Target: DNA binding domain-containing protein, excisionase family, from Actinomycetes.

Target sequence: MKRNTVAVGAQEDRLLDVAELSALVGIPQQTFYRWRTDGRGPRAIKIGKHLRYRRSDIDEWLESQADQRPPAA

Starting nanobody, the binder, numbered like the target sequentially along the chain shown: QVQLVESGGGLVQAGGSLRLSCAASGFTFPIVAVYWYRQAPGKEREWVAAIFFNTGEIRYADSVKGRFTISRDNAKNTVYLQMNSLKPEDTAVYYCNVLYLLSPEEIRGYWGQGTQVTVSA

Folding the sequences together gives this model.
Amino acid sequence: MKRNTVAVGAQEDRLLDVAELSALVGIPQQTFYRWRTDGRGPRAIKIGKHLRYRRSDIDEWLESQADQRPPAA
Amino acid sequence: QVQLVESGGGLVQAGGSLRLSCAASGFTFPIVAVYWYRQAPGKEREWVAAIFFNTGEIRYADSVKGRFTISRDNAKNTVYLQMNSLKPEDTAVYYCNVLYLLSPEEIRGYWGQGTQVTVSA
Repeated sequence: MKRNTVAVGAQEDRLLDVAELSALVGIPQQTFYRWRTDGRGPRAIKIGKHLRYRRSDIDEWLESQADQRPPAA
Repeated sequence: QVQLVESGGGLVQAGGSLRLSCAASGFTFPIVAVYWYRQAPGKEREWVAAIFFNTGEIRYADSVKGRFTISRDNAKNTVYLQMNSLKPEDTAVYYCNVLYLLSPEEIRGYWGQGTQVTVSA
């Protein structure tokens, strides 16, 4: 039996680590650590020394970037 | 000049299909992701689908899973939203939001102007 579709659940909010987030958006891991110190970037959950990110918080953060003016044209 | 043009909207009967396009022109920055949102009259804007360019990851809101398919043209900065089995509750203005890297340490987003989708009973 094959069970490769788990995303059908209603409220799945998978946690990403910094490496997964970095790969997802193409921003270096160091930048996310620096942003956390500066109070910027997506909300993070600190578990011991490790940062984790909810997909919903990543979505919110990305949406909040979307009201920027167009690049210099 | 940087532009986002959504197209493909229109009037369709329930059960029908539409394909929306989000075409980015004049973009010189790497695209991170494209999100589709929609907003019906009197409602808050809601996320519908997303595709991430680095990983190829695609996500859908539960309300559209199995009916909508997001894709991209590998040769162009164009993303599509194929909308099948349309329902009256899908009636909304649909917006694409392009997220891009302004610099290695700065992500920004740019909204299109929107395209109307109207699904009649």

All structures described here are computed models, and whether an edit raises, lowers or preserves binding is likewise a computed judgement, not a measurement.

## Design 1: V32F/E106M

The starting design is the first baseline. In its CDR1, binder Val32 packs against target Val25. In CDR3, binder Glu106 makes only marginal contact with target Trp35. The edits put a large aromatic ring at 32 and a flexible, uncharged side chain at 106.

Per the model, binding after V32F/E106M moves far downward relative to the baseline, which stays unchanged. The binder is no longer placed reliably, so no new contacts can be read. Phe is much bulkier than Val and may not fit beside Val25, but the pair does not show which edit does the harm.

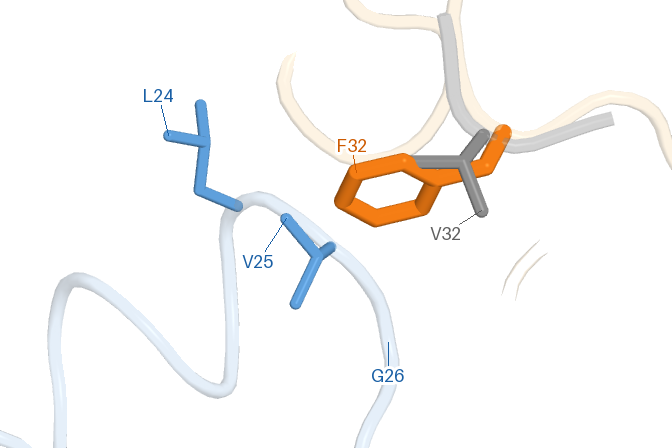
V32F modelled in the earlier design's pose, near target Leu24, Val25 and Gly26, with the old side chain gray, the new one orange and the target's residues blue. The close-ups each come from a single predicted structure, whose polar contacts are dashed; the text counts only contacts that most of the models share.

## Design 2: L99I/R108H

Both edits lie in CDR3. Binder Leu99 packs on target Leu62, and binder Arg108 sits at the fringe of target Gln65 and Gln68. Ile keeps the greasy character at 99, while His replaces a long, charged side chain with a shorter ring.

With L99I/R108H in place, the target is predicted to be engaged better than by the baseline, and both edits are carried forward. Ile99 still packs on Leu62. His108 lies loosely near Gln65 and Asp67, and the whole pose shifts a little. These modest contact changes do not explain the gain.

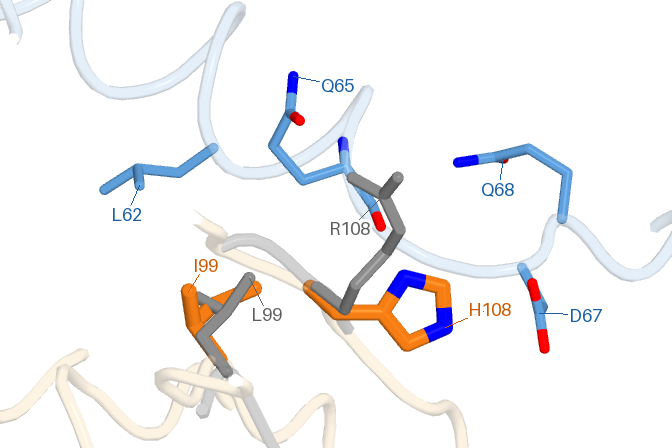
R108H and L99I beside target Leu62, Gln65, Asp67 and Gln68.

## Design 3: Y35G/N54R

Binder Tyr35, in CDR1, hydrogen-bonds to target Asp59 and packs on Asp59 and Leu62. Binder Asn54, in CDR2, hydrogen-bonds through its side chain to the backbone of target Ala23. The edits remove the side chain at 35 and place a long, positive one at 54.

Binding to the target under Y35G/N54R is predicted to be severely impaired, and the baseline stands. No dependable placement emerges from which to read contacts. Gly has no side chain to replace either the hydrogen bond or the packing of Tyr35, a likely part of the loss. The share due to Arg54 is unresolved.

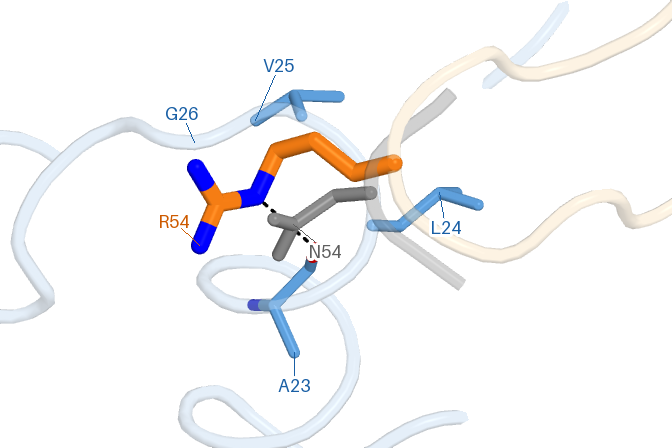
N54R near target Ala23, Leu24, Val25 and Gly26.

## Design 4: I99Y/E105D

Both edits are in CDR3. Binder Ile99 packs on target Leu62. Binder Glu105 packs on target Thr31 and forms a salt bridge with Arg34. Tyr adds an aromatic ring and a hydroxyl at 99, and Asp keeps the negative charge at 105 on a shorter side chain.

Once I99Y/E105D is made, the binder is expected to grip the target more tightly than the baseline does, so both edits are kept. Tyr99 packs on Leu62 and Ala66, and its side chain hydrogen-bonds to the backbone of Leu62. Asp105 retains the contacts of Glu105. The added reach and polarity of Tyr99 plausibly contribute, though the edits are not tested apart.

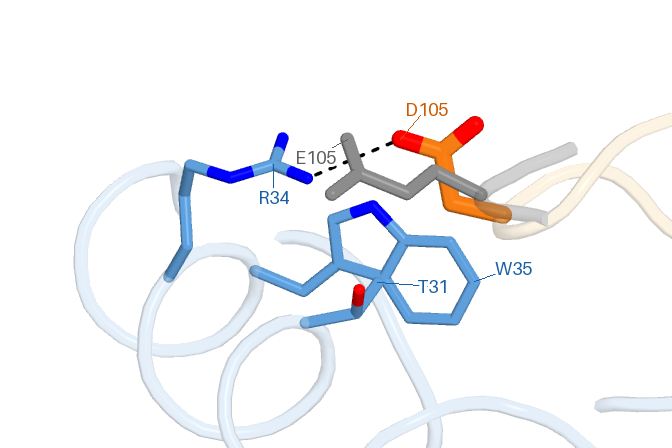
E105D beside target Thr31, Arg34 and Trp35.

## Design 5: G109K/Y110G

At the end of CDR3, binder Gly109 pairs backbone to backbone with target Gln65 and Asp67. Its neighbor Tyr110 only grazes Asp67. The edits add a long, positive side chain at 109 and strip the side chain from 110.

Per the model, binding after G109K/Y110G moves downward relative to the baseline, which is retained. Lys109 gains a side-chain hydrogen bond to the backbone of Glu63, but its backbone pairing slips to Ala66 and Gln68. Elsewhere, Tyr99 loses its hydrogen bond to Leu62 and its packing on Ala66, and His108 loses a hydrogen bond to the backbone of Gln65. The new Lys contacts probably do not repay that disruption.

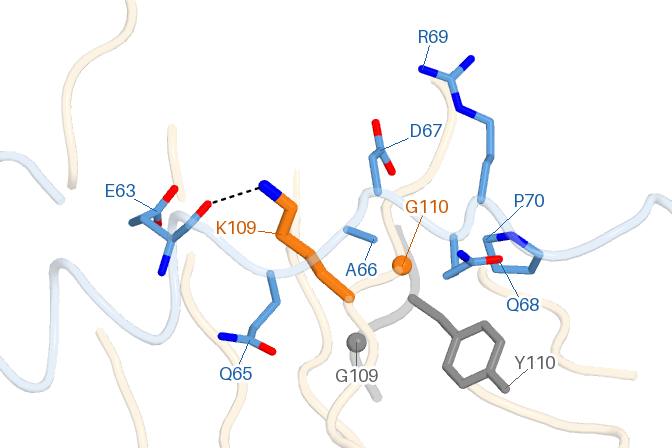
G109K and Y110G near target Glu63, Gln65, Ala66, Asp67, Gln68, Arg69 and Pro70.

## Design 6: Y100F/E106H

Binder Tyr100 and Glu106 are both in CDR3, and neither holds a steady contact with the target. The first edit removes a hydroxyl; the second exchanges a negative side chain for a ring that is mostly neutral.

With Y100F/E106H in place, the target is predicted to be engaged better than by the baseline, and both edits are adopted. Phe100 and His106 still do not touch the target steadily. Nearby, Tyr99 adds a side-chain hydrogen bond to the backbone of Glu63, while binder Trp111 gives up its packing on Pro70. The contacts offer no clear reason for the improvement; an indirect effect on the loop is possible.

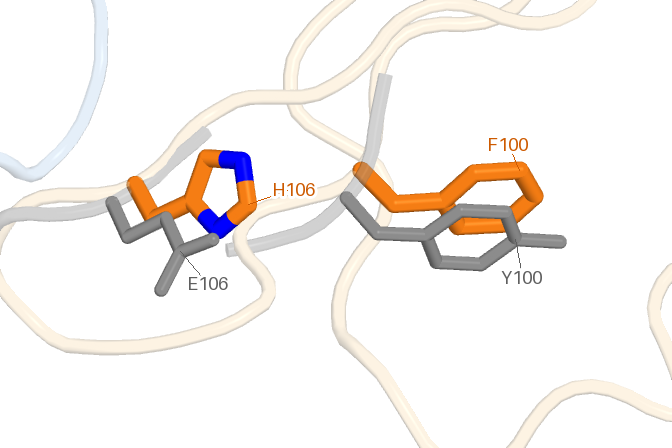
Y100F and E106H, with no target residue close enough to be drawn.

## Design 7: F52R/D105T

Binder Phe52, in CDR2, packs on target Leu24, Arg55 and Leu62. Binder Asp105, in CDR3, forms a salt bridge with target Arg34. One edit puts a positive charge in place of an aromatic ring, and the other swaps an acid for a neutral side chain.

Binding to the target under F52R/D105T is predicted to be severely impaired, and the baseline is unchanged. The model finds no trustworthy placement. Arg52 would bring positive charge close to Arg55, and Thr105 cannot form a salt bridge with Arg34. Either edit could be damaging, and the pair does not separate them.

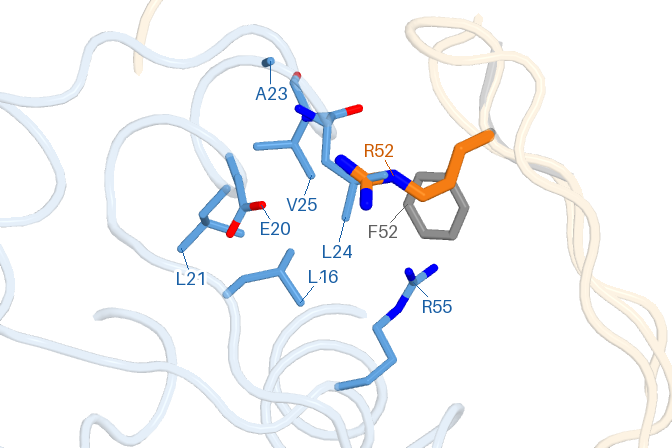
F52R modelled in the earlier design's pose, near target Leu16, Glu20, Leu21, Ala23, Leu24, Val25 and Arg55.

## Design 8: R59K/N97K

Binder Arg59, in CDR2, forms a salt bridge with target Asp59 and packs on target Arg55 despite the like charge. Binder Asn97, in CDR3, lies at the edge of target Ala66. Both positions become Lys, which preserves the charge at 59 and adds one at 97.

Once R59K/N97K is made, the binder is expected to grip the target more loosely than the baseline does, so neither edit is kept. Lys59 stays near Arg55 but loses both the packing and the salt bridge with Asp59. Lys97 only skims Glu63 and Ala66. The likely problem is that the repulsion from Arg55 remains without the compensating attraction to Asp59.

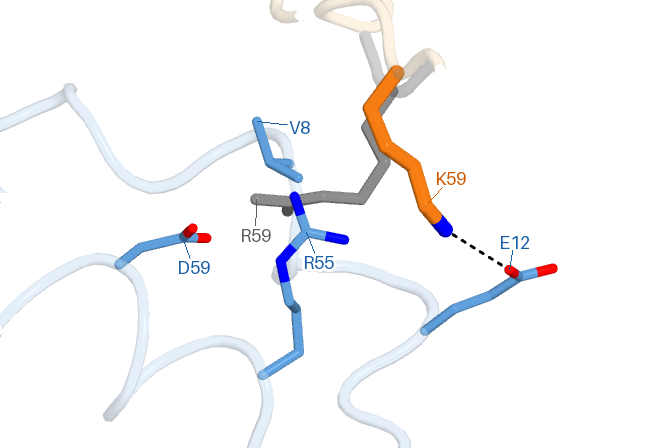
R59K near target Val8, Glu12, Arg55 and Asp59.

## Design 9: P30R/T55V

Binder Pro30, in CDR1, has no steady contact with the target. Binder Thr55, in CDR2, packs on target Leu24. The edits introduce a long, charged side chain at 30 and replace a hydroxyl with a methyl group at 55.

Per the model, binding after P30R/T55V moves neither up nor down relative to the baseline, which is left as it was. Arg30 packs on Gly26 and hydrogen-bonds through its side chain to that residue's backbone. Val55 packs on Ala23 as well as Leu24. However, Tyr99 loses its hydrogen bond to the backbone of Glu63, which may offset these gains.

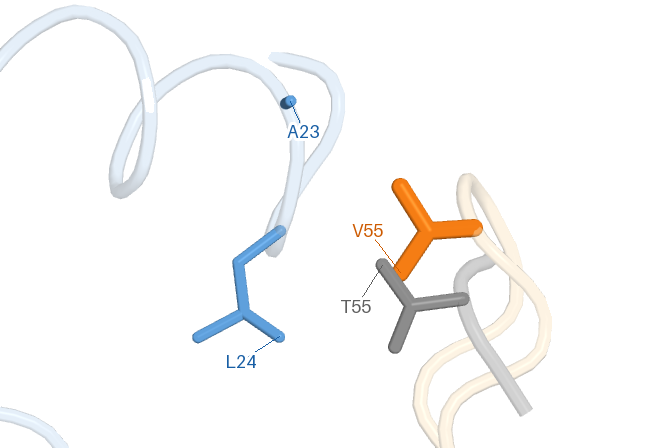
T55V beside target Ala23 and Leu24.

## Design 10: Y35N/F52L

Binder Tyr35 hydrogen-bonds to target Asp59 and packs on Asp59 and Leu62. Binder Phe52 covers target Leu24, Arg55 and Leu62. Asn is polar but much smaller than Tyr, and Leu is greasy but lacks the ring of Phe.

With Y35N/F52L in place, the target is predicted to be engaged far worse than by the baseline, which is kept. No reliable pose is available. Both edits sacrifice aromatic surface, a probable reason for the loss, but their separate effects are unknown.

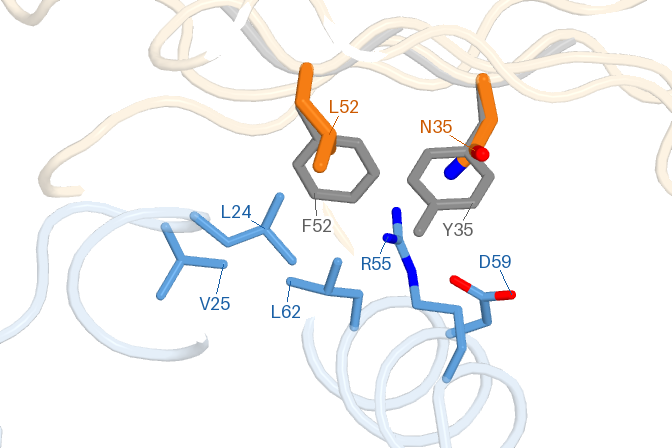
F52L and Y35N modelled in the earlier design's pose, near target Leu24, Val25, Arg55, Asp59 and Leu62.

## Design 11: Y99V/G109F

Binder Tyr99 packs on target Leu62 and Ala66, and its side chain hydrogen-bonds to the backbone of Leu62 and Glu63. Binder Gly109 pairs through its backbone with Gln65 and Asp67. The edits shrink the side chain at 99 and place a bulky ring at 109.

Binding to the target under Y99V/G109F is predicted to be severely impaired, so the baseline holds. The model yields no secure placement. Val cannot make the hydrogen bonds of Tyr99, and Phe may crowd the close backbone pairing at 109. Both explanations are open.

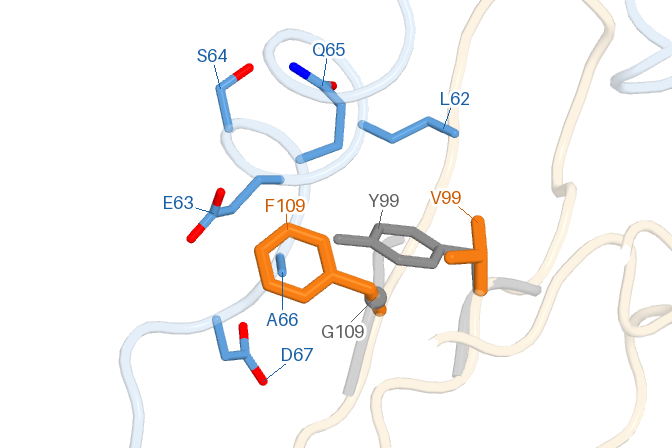
G109F and Y99V modelled in the earlier design's pose, near target Leu62, Glu63, Ser64, Gln65, Ala66 and Asp67.

## Design 12: Y35F/H108L

The first edit removes only the hydroxyl of binder Tyr35, which hydrogen-bonds to target Asp59. The second replaces binder His108, which packs on target Asp67 and hydrogen-bonds to it and to the backbone of Gln65.

Once Y35F/H108L is made, the binder is expected to grip the target far more loosely than the baseline does, and the edits are dropped. Contacts cannot be read with confidence. Phe and Leu both lack the polar groups needed for the lost hydrogen bonds, which probably matters, though the pair leaves the blame undivided.

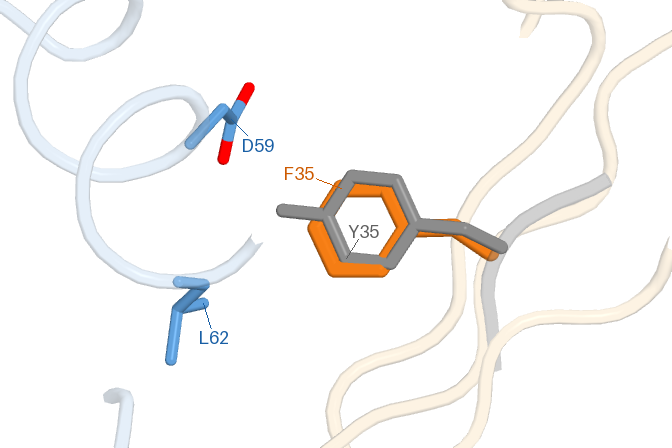
Y35F beside target Asp59 and Leu62.

## Design 13: F52Y/I107M

Binder Phe52 packs on target Leu24, Arg55 and Leu62. Binder Ile107, in CDR3, packs on target Val25, Ile27, Trp61 and Leu62. Tyr adds a hydroxyl at 52, and Met substitutes a more flexible greasy chain at 107.

Per the model, binding after F52Y/I107M moves downward relative to the baseline, which remains in force. The binder adopts a different pose. Tyr52 now hydrogen-bonds to Glu20 and packs on Glu20, Ala23 and Leu24, while Met107 has no steady target contact. Losing the greasy contacts of Ile107 likely costs more than the new polar contact returns.

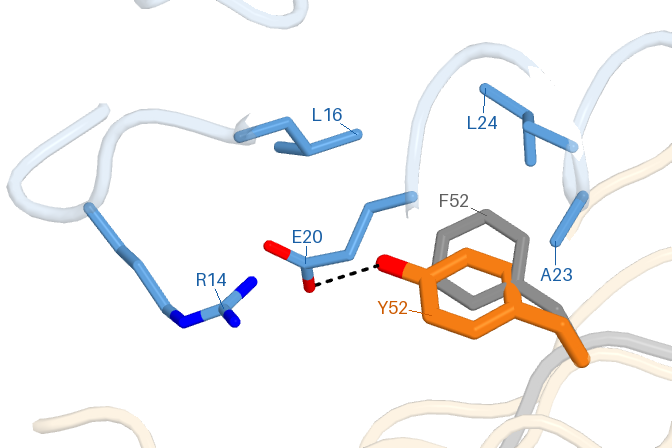
F52Y in the new pose with the old binder laid over it, near target Arg14, Leu16, Glu20, Ala23 and Leu24.

## Design 14: H108A/G109S

Binder His108 packs on target Asp67 and hydrogen-bonds to it and to the backbone of Gln65. Binder Gly109 pairs backbone to backbone with Gln65 and Asp67. Ala removes the ring at 108, and Ser adds a small polar side chain at 109.

With H108A/G109S in place, the target is predicted to be engaged far worse than by the baseline, which is preserved. Ala108 still packs on Asp67 but makes no hydrogen bonds, and Ser109 packs on Ala66 without the backbone pairing. Binder Arg45 also loses its salt bridge with target Glu63. The broad loss of polar contacts is a plausible cause.

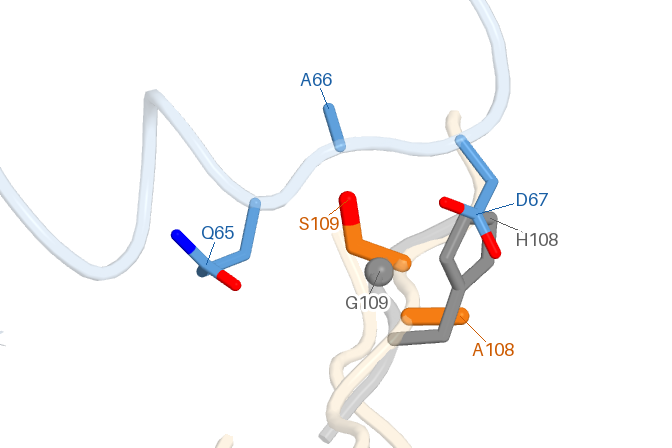
G109S and H108A beside target Gln65, Ala66 and Asp67.

## Design 15: F52Y/T55V

Both edits are in CDR2. Binder Phe52 packs on target Leu24, Arg55 and Leu62, and binder Thr55 packs on Leu24. The edits add a hydroxyl at 52 and remove one at 55.

Binding to the target under F52Y/T55V is predicted to be impaired, and neither edit is taken up. Tyr52 again turns to Glu20, Ala23 and Leu24, and Val55 packs on Ala23. The pose shifts, and binder Arg59 loses its salt bridge with target Asp59. Because T55V is also part of a neutral pair, F52Y is the likelier source of the loss, though this is not isolated.

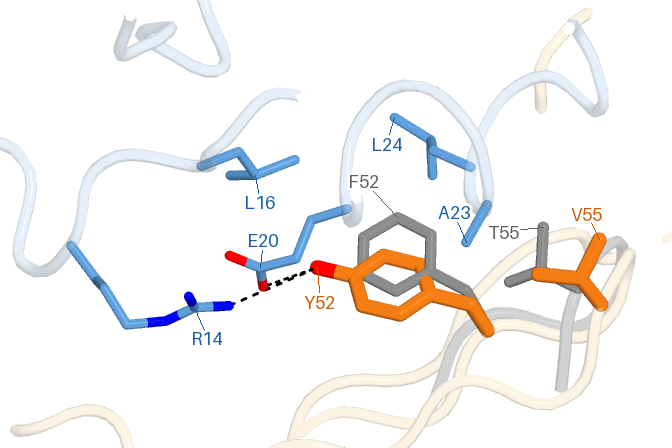
F52Y and T55V in the new pose with the old binder laid over them, near target Arg14, Leu16, Glu20, Ala23 and Leu24.

## Design 16: Y99F/G109A

Binder Tyr99 packs on target Leu62 and Ala66 and hydrogen-bonds to the backbone of Leu62 and Glu63. Binder Gly109 pairs with Gln65 and Asp67 through its backbone. Phe keeps the ring at 99 but not the hydroxyl, and Ala adds a single methyl group at 109.

Once Y99F/G109A is made, the binder is expected to grip the target far more loosely than the baseline does, so the baseline stays. Phe99 still packs on Leu62 and also on Glu63, but its hydrogen bonds are gone. Ala109 packs on Ala66 and loses the backbone pairing. The missing hydrogen bonds probably contribute at both positions.

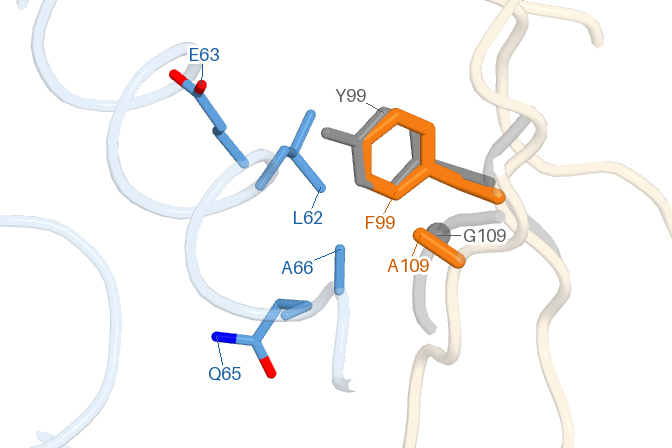
Y99F and G109A near target Leu62, Glu63, Gln65 and Ala66.

## Final design

The best design is the baseline set by Y100F/E106H. Relative to the start it carries L99Y/Y100F/E105D/E106H/R108H, and its predicted binding is far better, with moderate confidence in the modelled interface.

Final sequence: QVQLVESGGGLVQAGGSLRLSCAASGFTFPIVAVYWYRQAPGKEREWVAAIFFNTGEIRYADSVKGRFTISRDNAKNTVYLQMNSLKPEDTAVYYCNVYFLLSPDHIHGYWGQGTQVTVSA

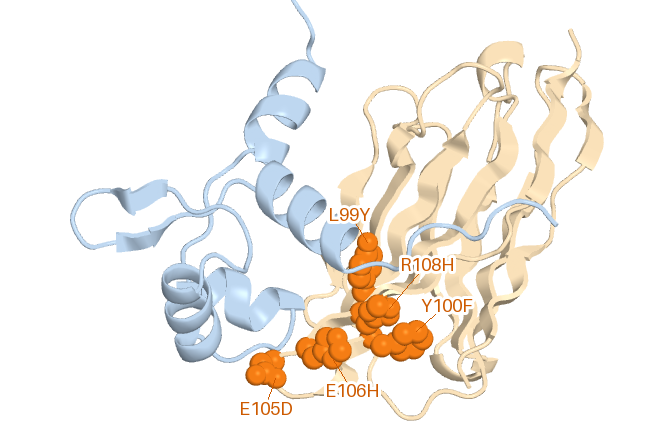
The whole final complex, with the target pale blue, the binder pale orange and the side chains that differ from the start shown as orange spheres.

## What the target favors in a binder

The predictions favor a greasy, aromatic center with polar contacts around it. Binder position 52 favors Phe against target Leu24, Arg55 and Leu62: Arg, Leu and Tyr all appear in weaker designs. Position 35 favors Tyr, which combines packing with a hydrogen bond to Asp59; Gly, Asn and Phe all accompany large losses. Ile107 suits the greasy patch of Val25, Ile27, Trp61 and Leu62, and the one pair that replaces it is weaker.

In CDR3, position 99 favors Tyr, whose ring packs on Leu62 and Ala66 while its side chain reaches the backbone of Leu62 and Glu63. His108 offers hydrogen bonds that Leu and Ala cannot. Gly109 seems best left without a side chain, since Lys, Phe, Ser and Ala all come with losses.

Charge should be matched to the target. An acid at 105 suits Arg34, with Asp and Glu both able to form the salt bridge, and Arg at 59 pairs with Asp59 better than Lys appears to. Extra positive charge near Arg55 is best avoided. Position 55 seems more tolerant, accepting Val in a neutral pair.

Every edit was tested alongside another, so these preferences are inferences from pairs, not proven single effects.